# Shaping a minibinder for a DUF3783 domain-containing protein

The target is a DUF3783 domain-containing protein from Bacillota.

Target sequence: MACALLYNFKDAARLQKVRFALFKLGVSGRVVAPEELSQPIGYLCDLEGFSPVEETGEGGFSDEMLVLCGLSGPQLDALLSSLRRSRVVVALKAVVTEDNAAWSSLQLHDELRQEHEAMKGTRPKDAEKHSAHRK

Starting binder sequence: QPEREVRLYARDLPPNPDNTFLIELIIRDRNGRPARVYEVEYELEPDETPEEVVRFLEERLRRR

Modelled complex:
Amino acid sequence: MACALLYNFKDAARLQKVRFALFKLGVSGRVVAPEELSQPIGYLCDLEGFSPVEETGEGGFSDEMLVLCGLSGPQLDALLSSLRRSRVVVALKAVVTEDNAAWSSLQLHDELRQEHEAMKGTRPKDAEKHSAHRK
Amino acid sequence: QPEREVRLYARDLPPNPDNTFLIELIIRDRNGRPARVYEVEYELEPDETPEEVVRFLEERLRRR
């Protein structure tokens, strides 16, 4: 069962573009409220075996984030193509897996931010100079 | 062994569409299902080529 979790799409036009792309694929979209950020991702996606937690919304984030659950490879490709054609780039995207389904949105966001910053870190030229120096 | 696929698209973005690329990394599990999607906009410097950047990112991700 395919679904998507949408976070912090404050621009109505961007939100509608994402929702339309999901609608064309038959993928349900859920806008996640700030008070739900501590819930397990699997619970938010209605996966079996996940229940809401008693919980504390102690953190937050303002980045747009898109979390995808149960999409096939072709569905993912179509979604990415549709967003690209609509000029919507969501930097923080994740797919729900067995490893992260128990994470909260807050934990997932921290991981995605770290990965995003690591990918933007060292340019090839800087790394090439560093490697050459070692030799 | 996770399958890693890196795609690079020229972006039609003002003011420098030919200098800005969308890099997509898709990691799939052994069943071919998407496990992770990572996208970053990257502004290509004059002395970089798209191939160099893609290769660098692929190597960096293999170490993780």

All structures and binding outcomes here are computed predictions, not measurements.

## Design 1

Q: Is predicted binding to the target enhanced by changing E to D at position 41 of the binder?

A: No, it is diminished. The substitution shortens an acidic side chain in strand 3, but neither version docks reliably, so contacts cannot explain the decline. The starting binder remains the template, the best design so far, on which the next is built.

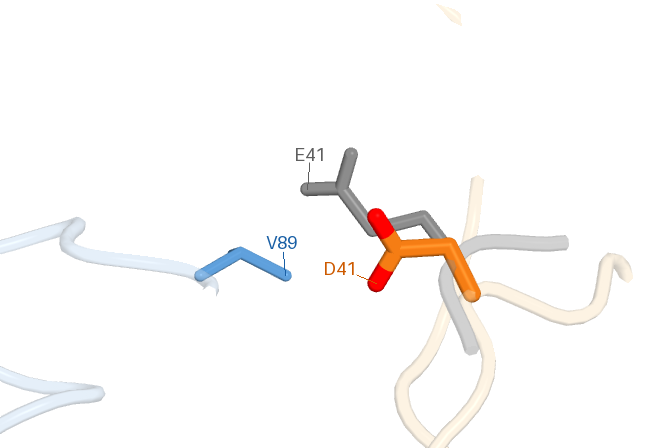
E to D at position 41 with target V89, showing the old side chain in gray, the new in orange and the target in blue. These views use one predicted model apiece and draw its polar contacts as dashes; the text follows the consensus of the predictions, so the two can differ.

## Design 2

Q: Is my colleague right that changing E to K at position 45 weakens predicted binding?

A: No, it is comparable. Reversing this loop charge still leaves the binder without a dependable placement on the target. The template stays.

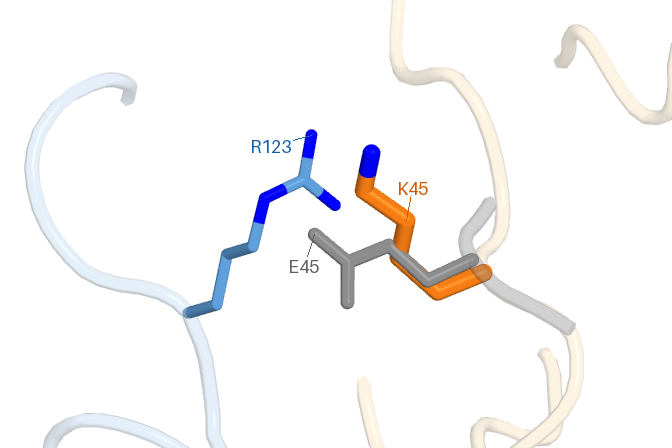
E to K at position 45, with target R123.

## Design 3

Q: Would you kindly tell me whether R to V at position 11 is a gain or a loss for predicted binding?

A: Seemingly neither; it is a wash. The small hydrophobic valine finds no consistent target partner from this loop, and the template keeps its arginine.

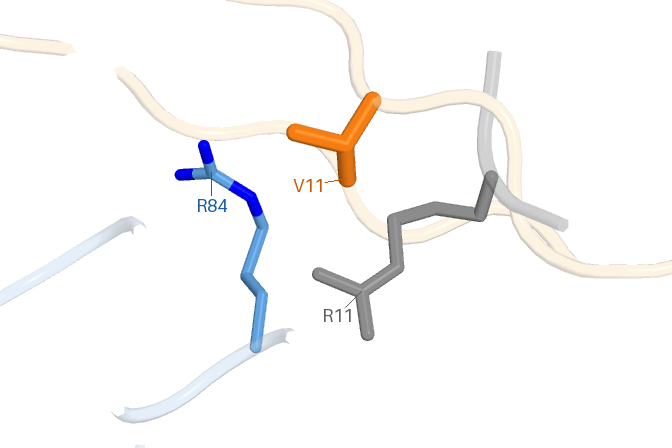
R to V at position 11, with target R84 and the old binder superimposed on the new pose.

## Design 4

Q: Are L to P at position 13 and I to R at position 27 likely to harm binding?

A: No, the pair is predicted to be beneficial. The binder now takes a definite position, although its loop residue P13 only grazes target R87 and its R27, in strand 2, has no consistent partner. Proline may stiffen the loop, but the contacts do not explain the gain, and neither substitution can be credited alone. Both enter the template.

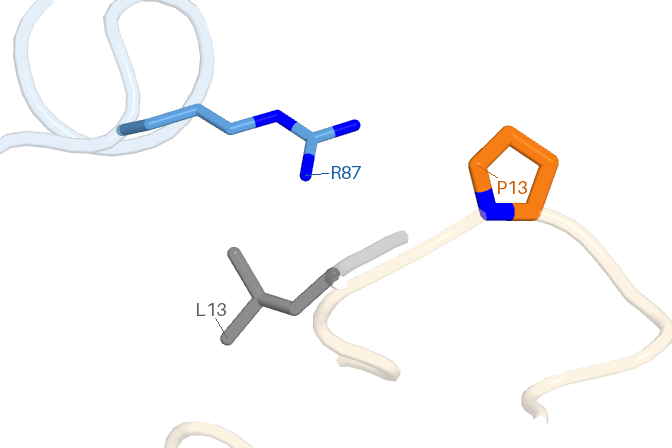
L to P at position 13, with target R87 and the old binder superimposed on the new pose.

## Design 5

Q: Is predicted binding enhanced by Y to Q at position 9 together with R to Y at position 11?

A: No, it is diminished. In the template, Y9 of strand 1 lies against target R84, while R11 sits near the similarly charged target R87. The new design no longer docks reliably. Losing the ring at position 9 may outweigh any relief from repulsion, though the effects are not separated. Neither substitution is kept.

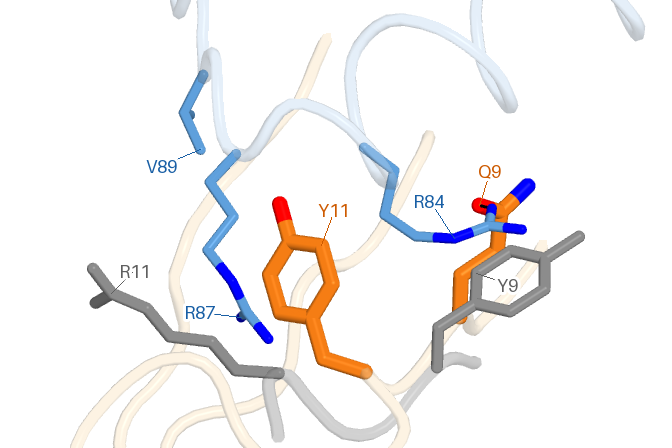
Y to Q at position 9 and R to Y at position 11, with target R84, R87 and V89.

## Design 6

Q: My colleague expects E to Y at position 24, with I to V at position 26, to weaken binding. Do you agree?

A: Yes, predicted binding is far poorer. Both original strand 2 residues rest on target L80, and binder E24 also forms a salt bridge with target R84. With that charge gone and position 26 shortened, no convincing complex emerges; either change could be responsible. The template stands.

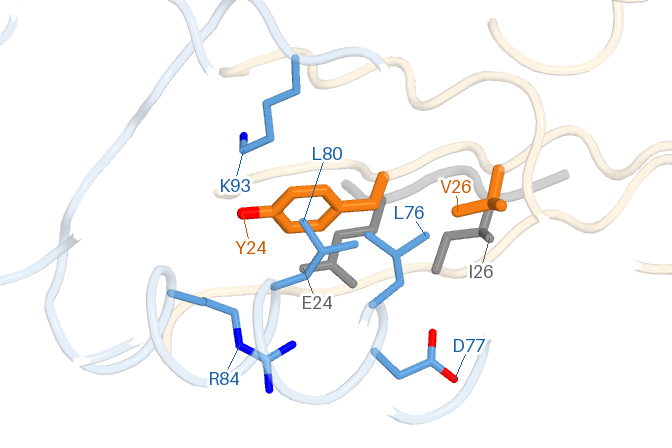
E to Y at position 24 and I to V at position 26, with target L76, D77, L80, R84 and K93.

## Design 7

Q: In your view, is L to Y at position 61 a gain or a loss for predicted binding?

A: Seemingly a large loss. L61, in the binder's helix, makes hydrophobic contact with target M119, whereas the tyrosine design has no dependable placement. Its polar hydroxyl may be hard to accommodate in these nonpolar surroundings. The template is unchanged.

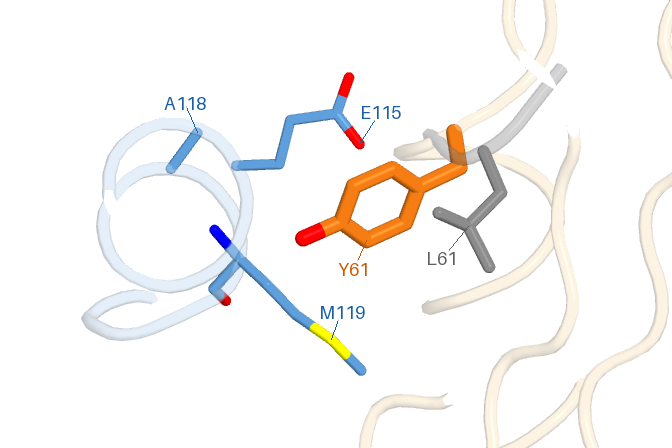
L to Y at position 61, with target E115, A118 and M119.

## Design 8

Q: Is V to F at position 40 likely to be harmful to binding?

A: No, it is predicted to help. Valine in strand 3 scarcely reaches target H116, while phenylalanine nestles against target H116, M119 and K120, probably filling space left empty before.

Elsewhere, binder L25 meets target M119, and binder R27 gains packing and a salt bridge with target E115. Binder I26, R28 and P34 let go of target L80, D77 and S72, respectively, so contact shifts toward the target helix bearing M119. F40 joins the template.

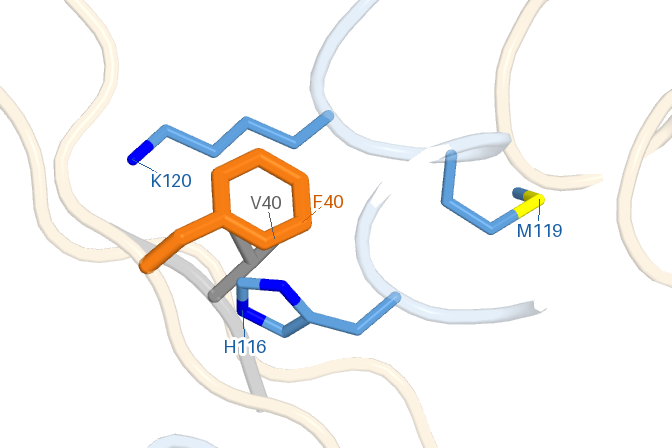
V to F at position 40, with target H116, M119 and K120.

## Design 9

Q: Do E to T at position 24 and E to R at position 48 enhance predicted binding?

A: No, they diminish it greatly. T24 loses the salt bridge to target R84 and only brushes target L80. Loop residue R48 trades a salt bridge with target R123 for contact with target P124. Binder Y38 also leaves target L92, among other losses. These target arginines appear to favor acidic partners, though neither substitution is tested alone. Both are dropped.

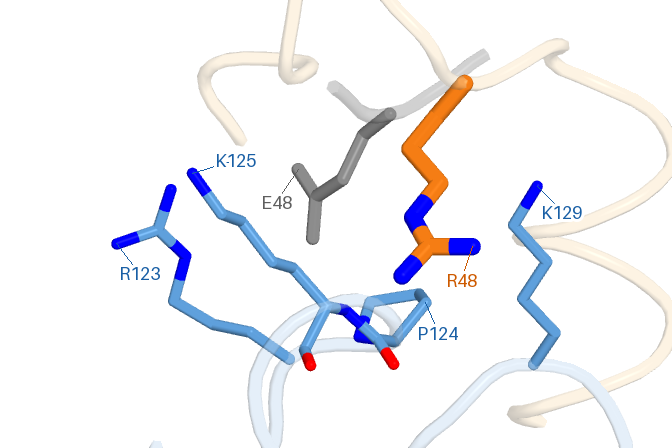
E to R at position 48, with target R123, P124, K125 and K129.

## Design 10

Q: Is it true, as my colleague thinks, that Y to Q at position 9 plus A to V at position 35 lowers predicted binding?

A: Yes, by a wide margin. The template's Y9 contacts target R84, and its A35, in strand 3, shares a backbone hydrogen bond with target V95. The new design fails to settle on the target. Branched valine might crowd the strand pairing, but the missing ring could matter too. The template is retained.

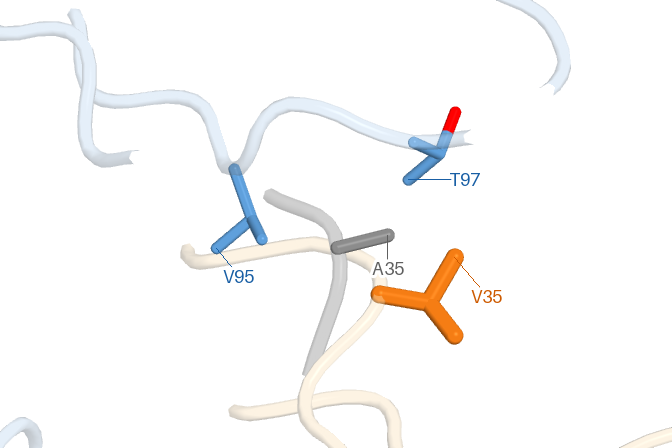
A to V at position 35, with target V95 and T97.

## Design 11

Q: Would you call E to K at position 43, with V to G at position 53, a gain or a loss for predicted binding?

A: Seemingly a heavy loss. Binder E43 in strand 3 has a backbone hydrogen bond to target R123, and binder V53 skims target P124; neither replacement holds a contact. Despite new contacts elsewhere, binder E45 loses its salt bridge to target R123, and binder F56 and R60 stop packing against target T122. Glycine may loosen the helix, or lysine may repel target R123. Neither is kept.

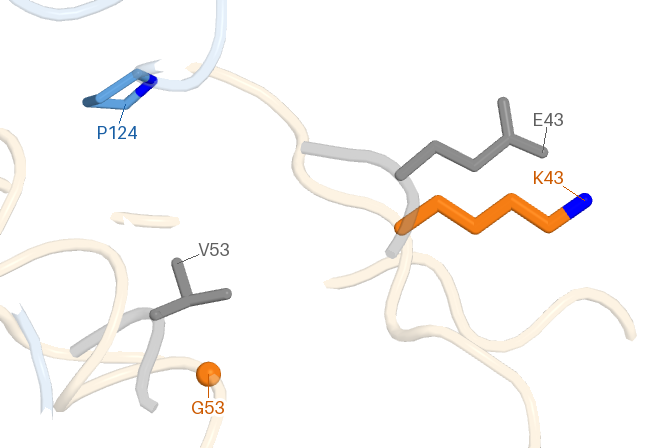
E to K at position 43 and V to G at position 53, with target P124.

## Design 12

Q: Is L to F at position 61 likely to harm binding?

A: No, a benefit is predicted. Phenylalanine keeps leucine's contact with target M119 and reaches target E115. Binder R64 also meets target M119, although binder R27 and Y38 lose packing against target E115 and L92, respectively. The contrast with Design 7 suggests that a ring fits here while tyrosine's hydroxyl does not. F61 enters the template.

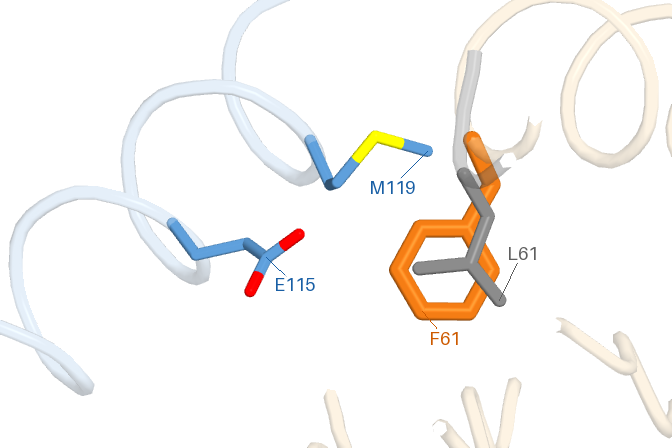
L to F at position 61, with target E115 and M119.

## Design 13

Q: Is predicted binding enhanced by R to M at position 27?

A: No, it is sharply diminished. Methionine is long but uncharged, so it cannot replace arginine's salt bridge to target E115, and the binder's placement becomes uncertain. This single substitution suggests that the charge pair now anchors the interface. R27 stays.

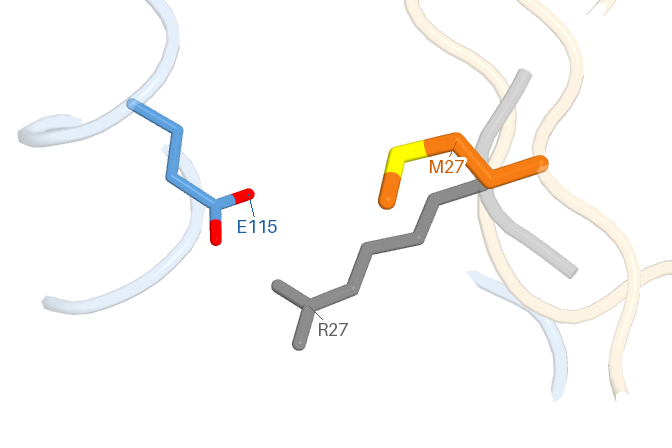
R to M at position 27, with target E115.

## Design 14

Q: My colleague expects poorer binding from F to M at position 40 with E to D at position 48. What is your opinion?

A: Predicted binding is comparable. Methionine covers the same target residues, H116, M119 and K120, so an aromatic ring seems optional. The shorter D48 loses the salt bridge to target R123, and binder R7 and D12 lose theirs, while binder Y38 regains target L92. That tolerance hints that position 24 matters more in Design 9, although arginine at 48 could carry its own penalty. The template is unchanged.

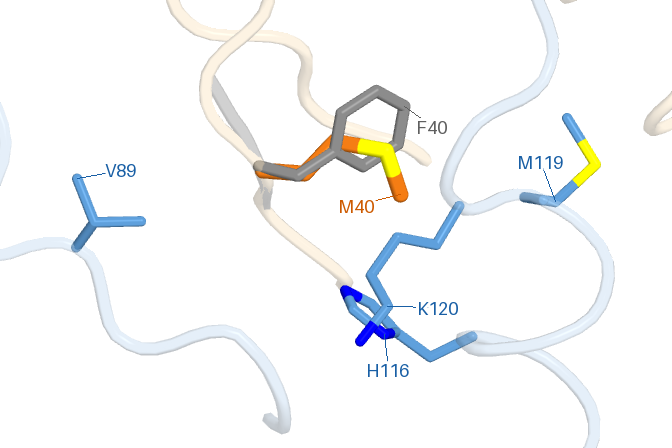
F to M at position 40, with target V89, H116, M119 and K120.

## Design 15

Q: Would you kindly judge Y to P at position 9 with E to S at position 39: a gain or a loss for predicted binding?

A: Seemingly a large loss. P9 hardly reaches target R84, and proline lacks the backbone NH used in strand pairing. S39, in strand 3, preserves backbone bonds to target A91 and H116, but the salt bridge to target K93 becomes a hydrogen bond. Salt bridges to target R87 and R123 also disappear. Either substitution may contribute, and neither is adopted.

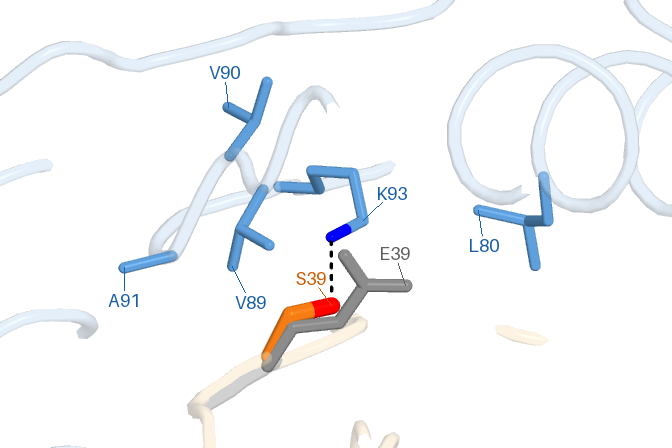
E to S at position 39, with target L80, V89, V90, A91 and K93.

## Design 16

Q: Is R to E at position 60 likely to be harmful to binding?

A: No, it is predicted to be beneficial. This helix position still rests against target M119 and T122, though without arginine's hydrogen bond to the latter, and binder Y38 regains target L92. The contacts explain little; a negative charge may better suit a target stretch containing K120, R123 and K125. E60 joins the template.

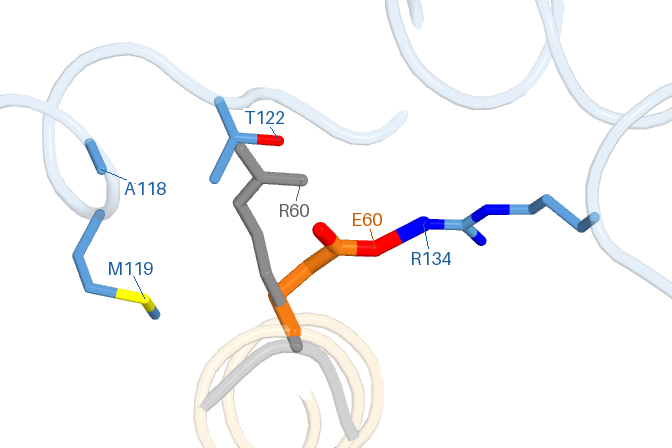
R to E at position 60, with target A118, M119, T122 and R134.

## Design 17

Q: On this new template, do Y to P at position 9 and E to S at position 39 enhance predicted binding?

A: No, it is diminished, though less severely than in Design 15. Again P9 only grazes target R84, S39 offers target K93 a hydrogen bond instead of a salt bridge, and binder D12 parts from target R87. The template keeps Y9 and E39.

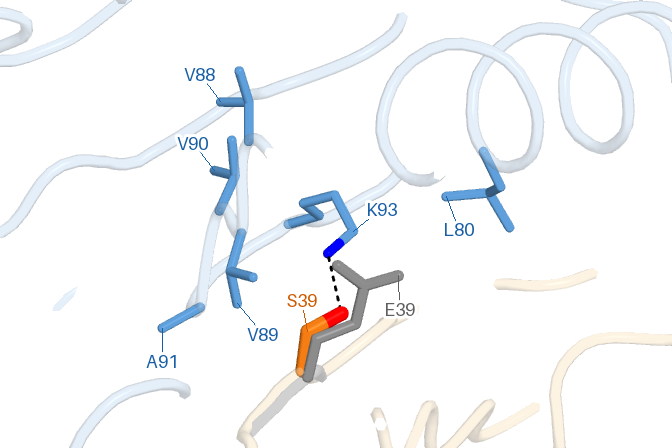
E to S at position 39, with target L80, V88, V89, V90, A91 and K93.

## Design 18

Q: Is my colleague right to expect weaker binding from F to Q at position 40 with R to F at position 64?

A: Yes, predicted binding is far weaker. Binder F40 lies against target H116, M119 and K120, and the binder's terminal R64 against target A118 and M119. Replacing both leaves no reliable docking. Polar glutamine plausibly suits this patch less than phenylalanine or methionine, but position 64 may share the blame. Both substitutions are discarded.

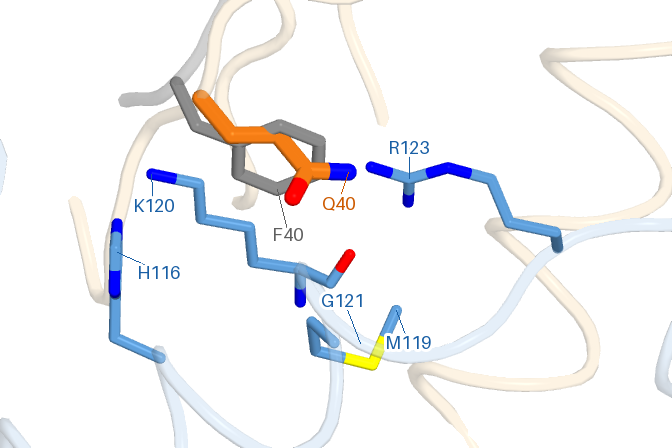
F to Q at position 40, superimposed on the template's pose, with target H116, M119, K120, G121 and R123.

## Design 19

Q: In your view, is E to H at position 39 a gain or a loss for predicted binding?

A: Seemingly a wash. Histidine retains the backbone bonds to target A91 and H116 and replaces the salt bridge to target K93 with a hydrogen bond. The charge therefore seems dispensable, which casts suspicion on proline in Designs 15 and 17, although serine is never tested alone. The template stays.

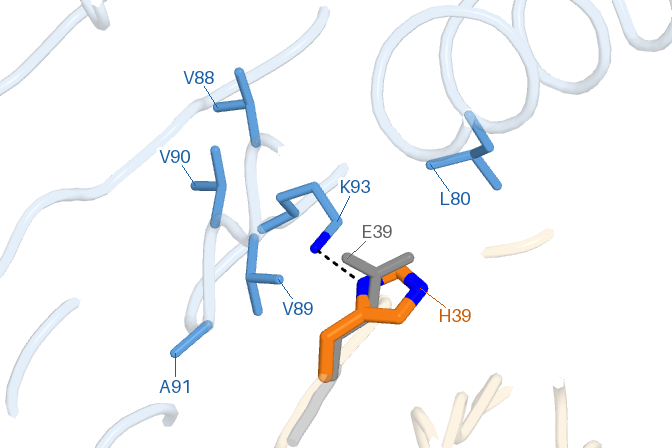
E to H at position 39, with target L80, V88, V89, V90, A91 and K93.

## The final template

Design 16 is the best overall, with a confidently modelled interface and far better predicted binding than the start. It carries L to P at position 13, I to R at position 27, V to F at position 40, R to E at position 60 and L to F at position 61.

Final binder sequence: QPEREVRLYARDPPPNPDNTFLIELIRRDRNGRPARVYEFEYELEPDETPEEVVRFLEEEFRRR

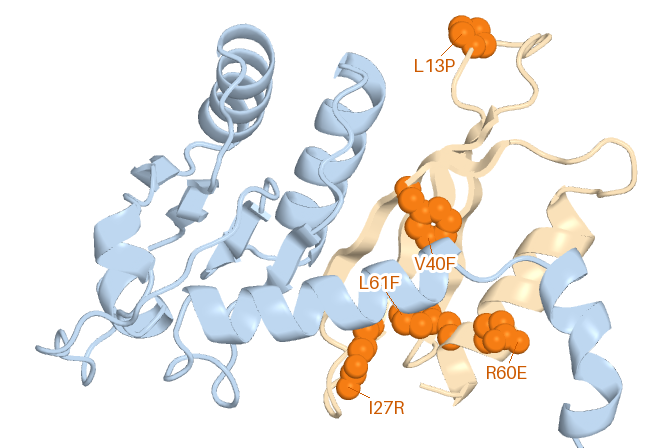
The final complex, with the target pale blue, the binder pale orange and side chains that differ from the start as orange spheres.

## What this target wants

The predictions favor a binder strand that pairs with the target's own: binder A35, V37 and E39 make backbone hydrogen bonds with target V95, K93 and A91, respectively. Position 39 accepts glutamate or histidine, while binder R36 and Y38 reach the target helix around L112 and E115.

They also favor hydrophobic cover around target M119, with phenylalanine or apparently methionine at binder position 40 and phenylalanine at 61, supported by binder L25 and L57. Nearby, the binder does best with arginine at 27, facing target E115, and glutamate at 60. Target R84 appears to prefer an acid at binder position 24 and tyrosine at 9, though that evidence comes only from paired substitutions.

The predictions argue directly against tyrosine at binder position 61, methionine at 27 and, in the starting binder, aspartate at 41. Less directly, they discourage glutamine at 40, valine at 35, proline in strand 1 and glycine in the helix.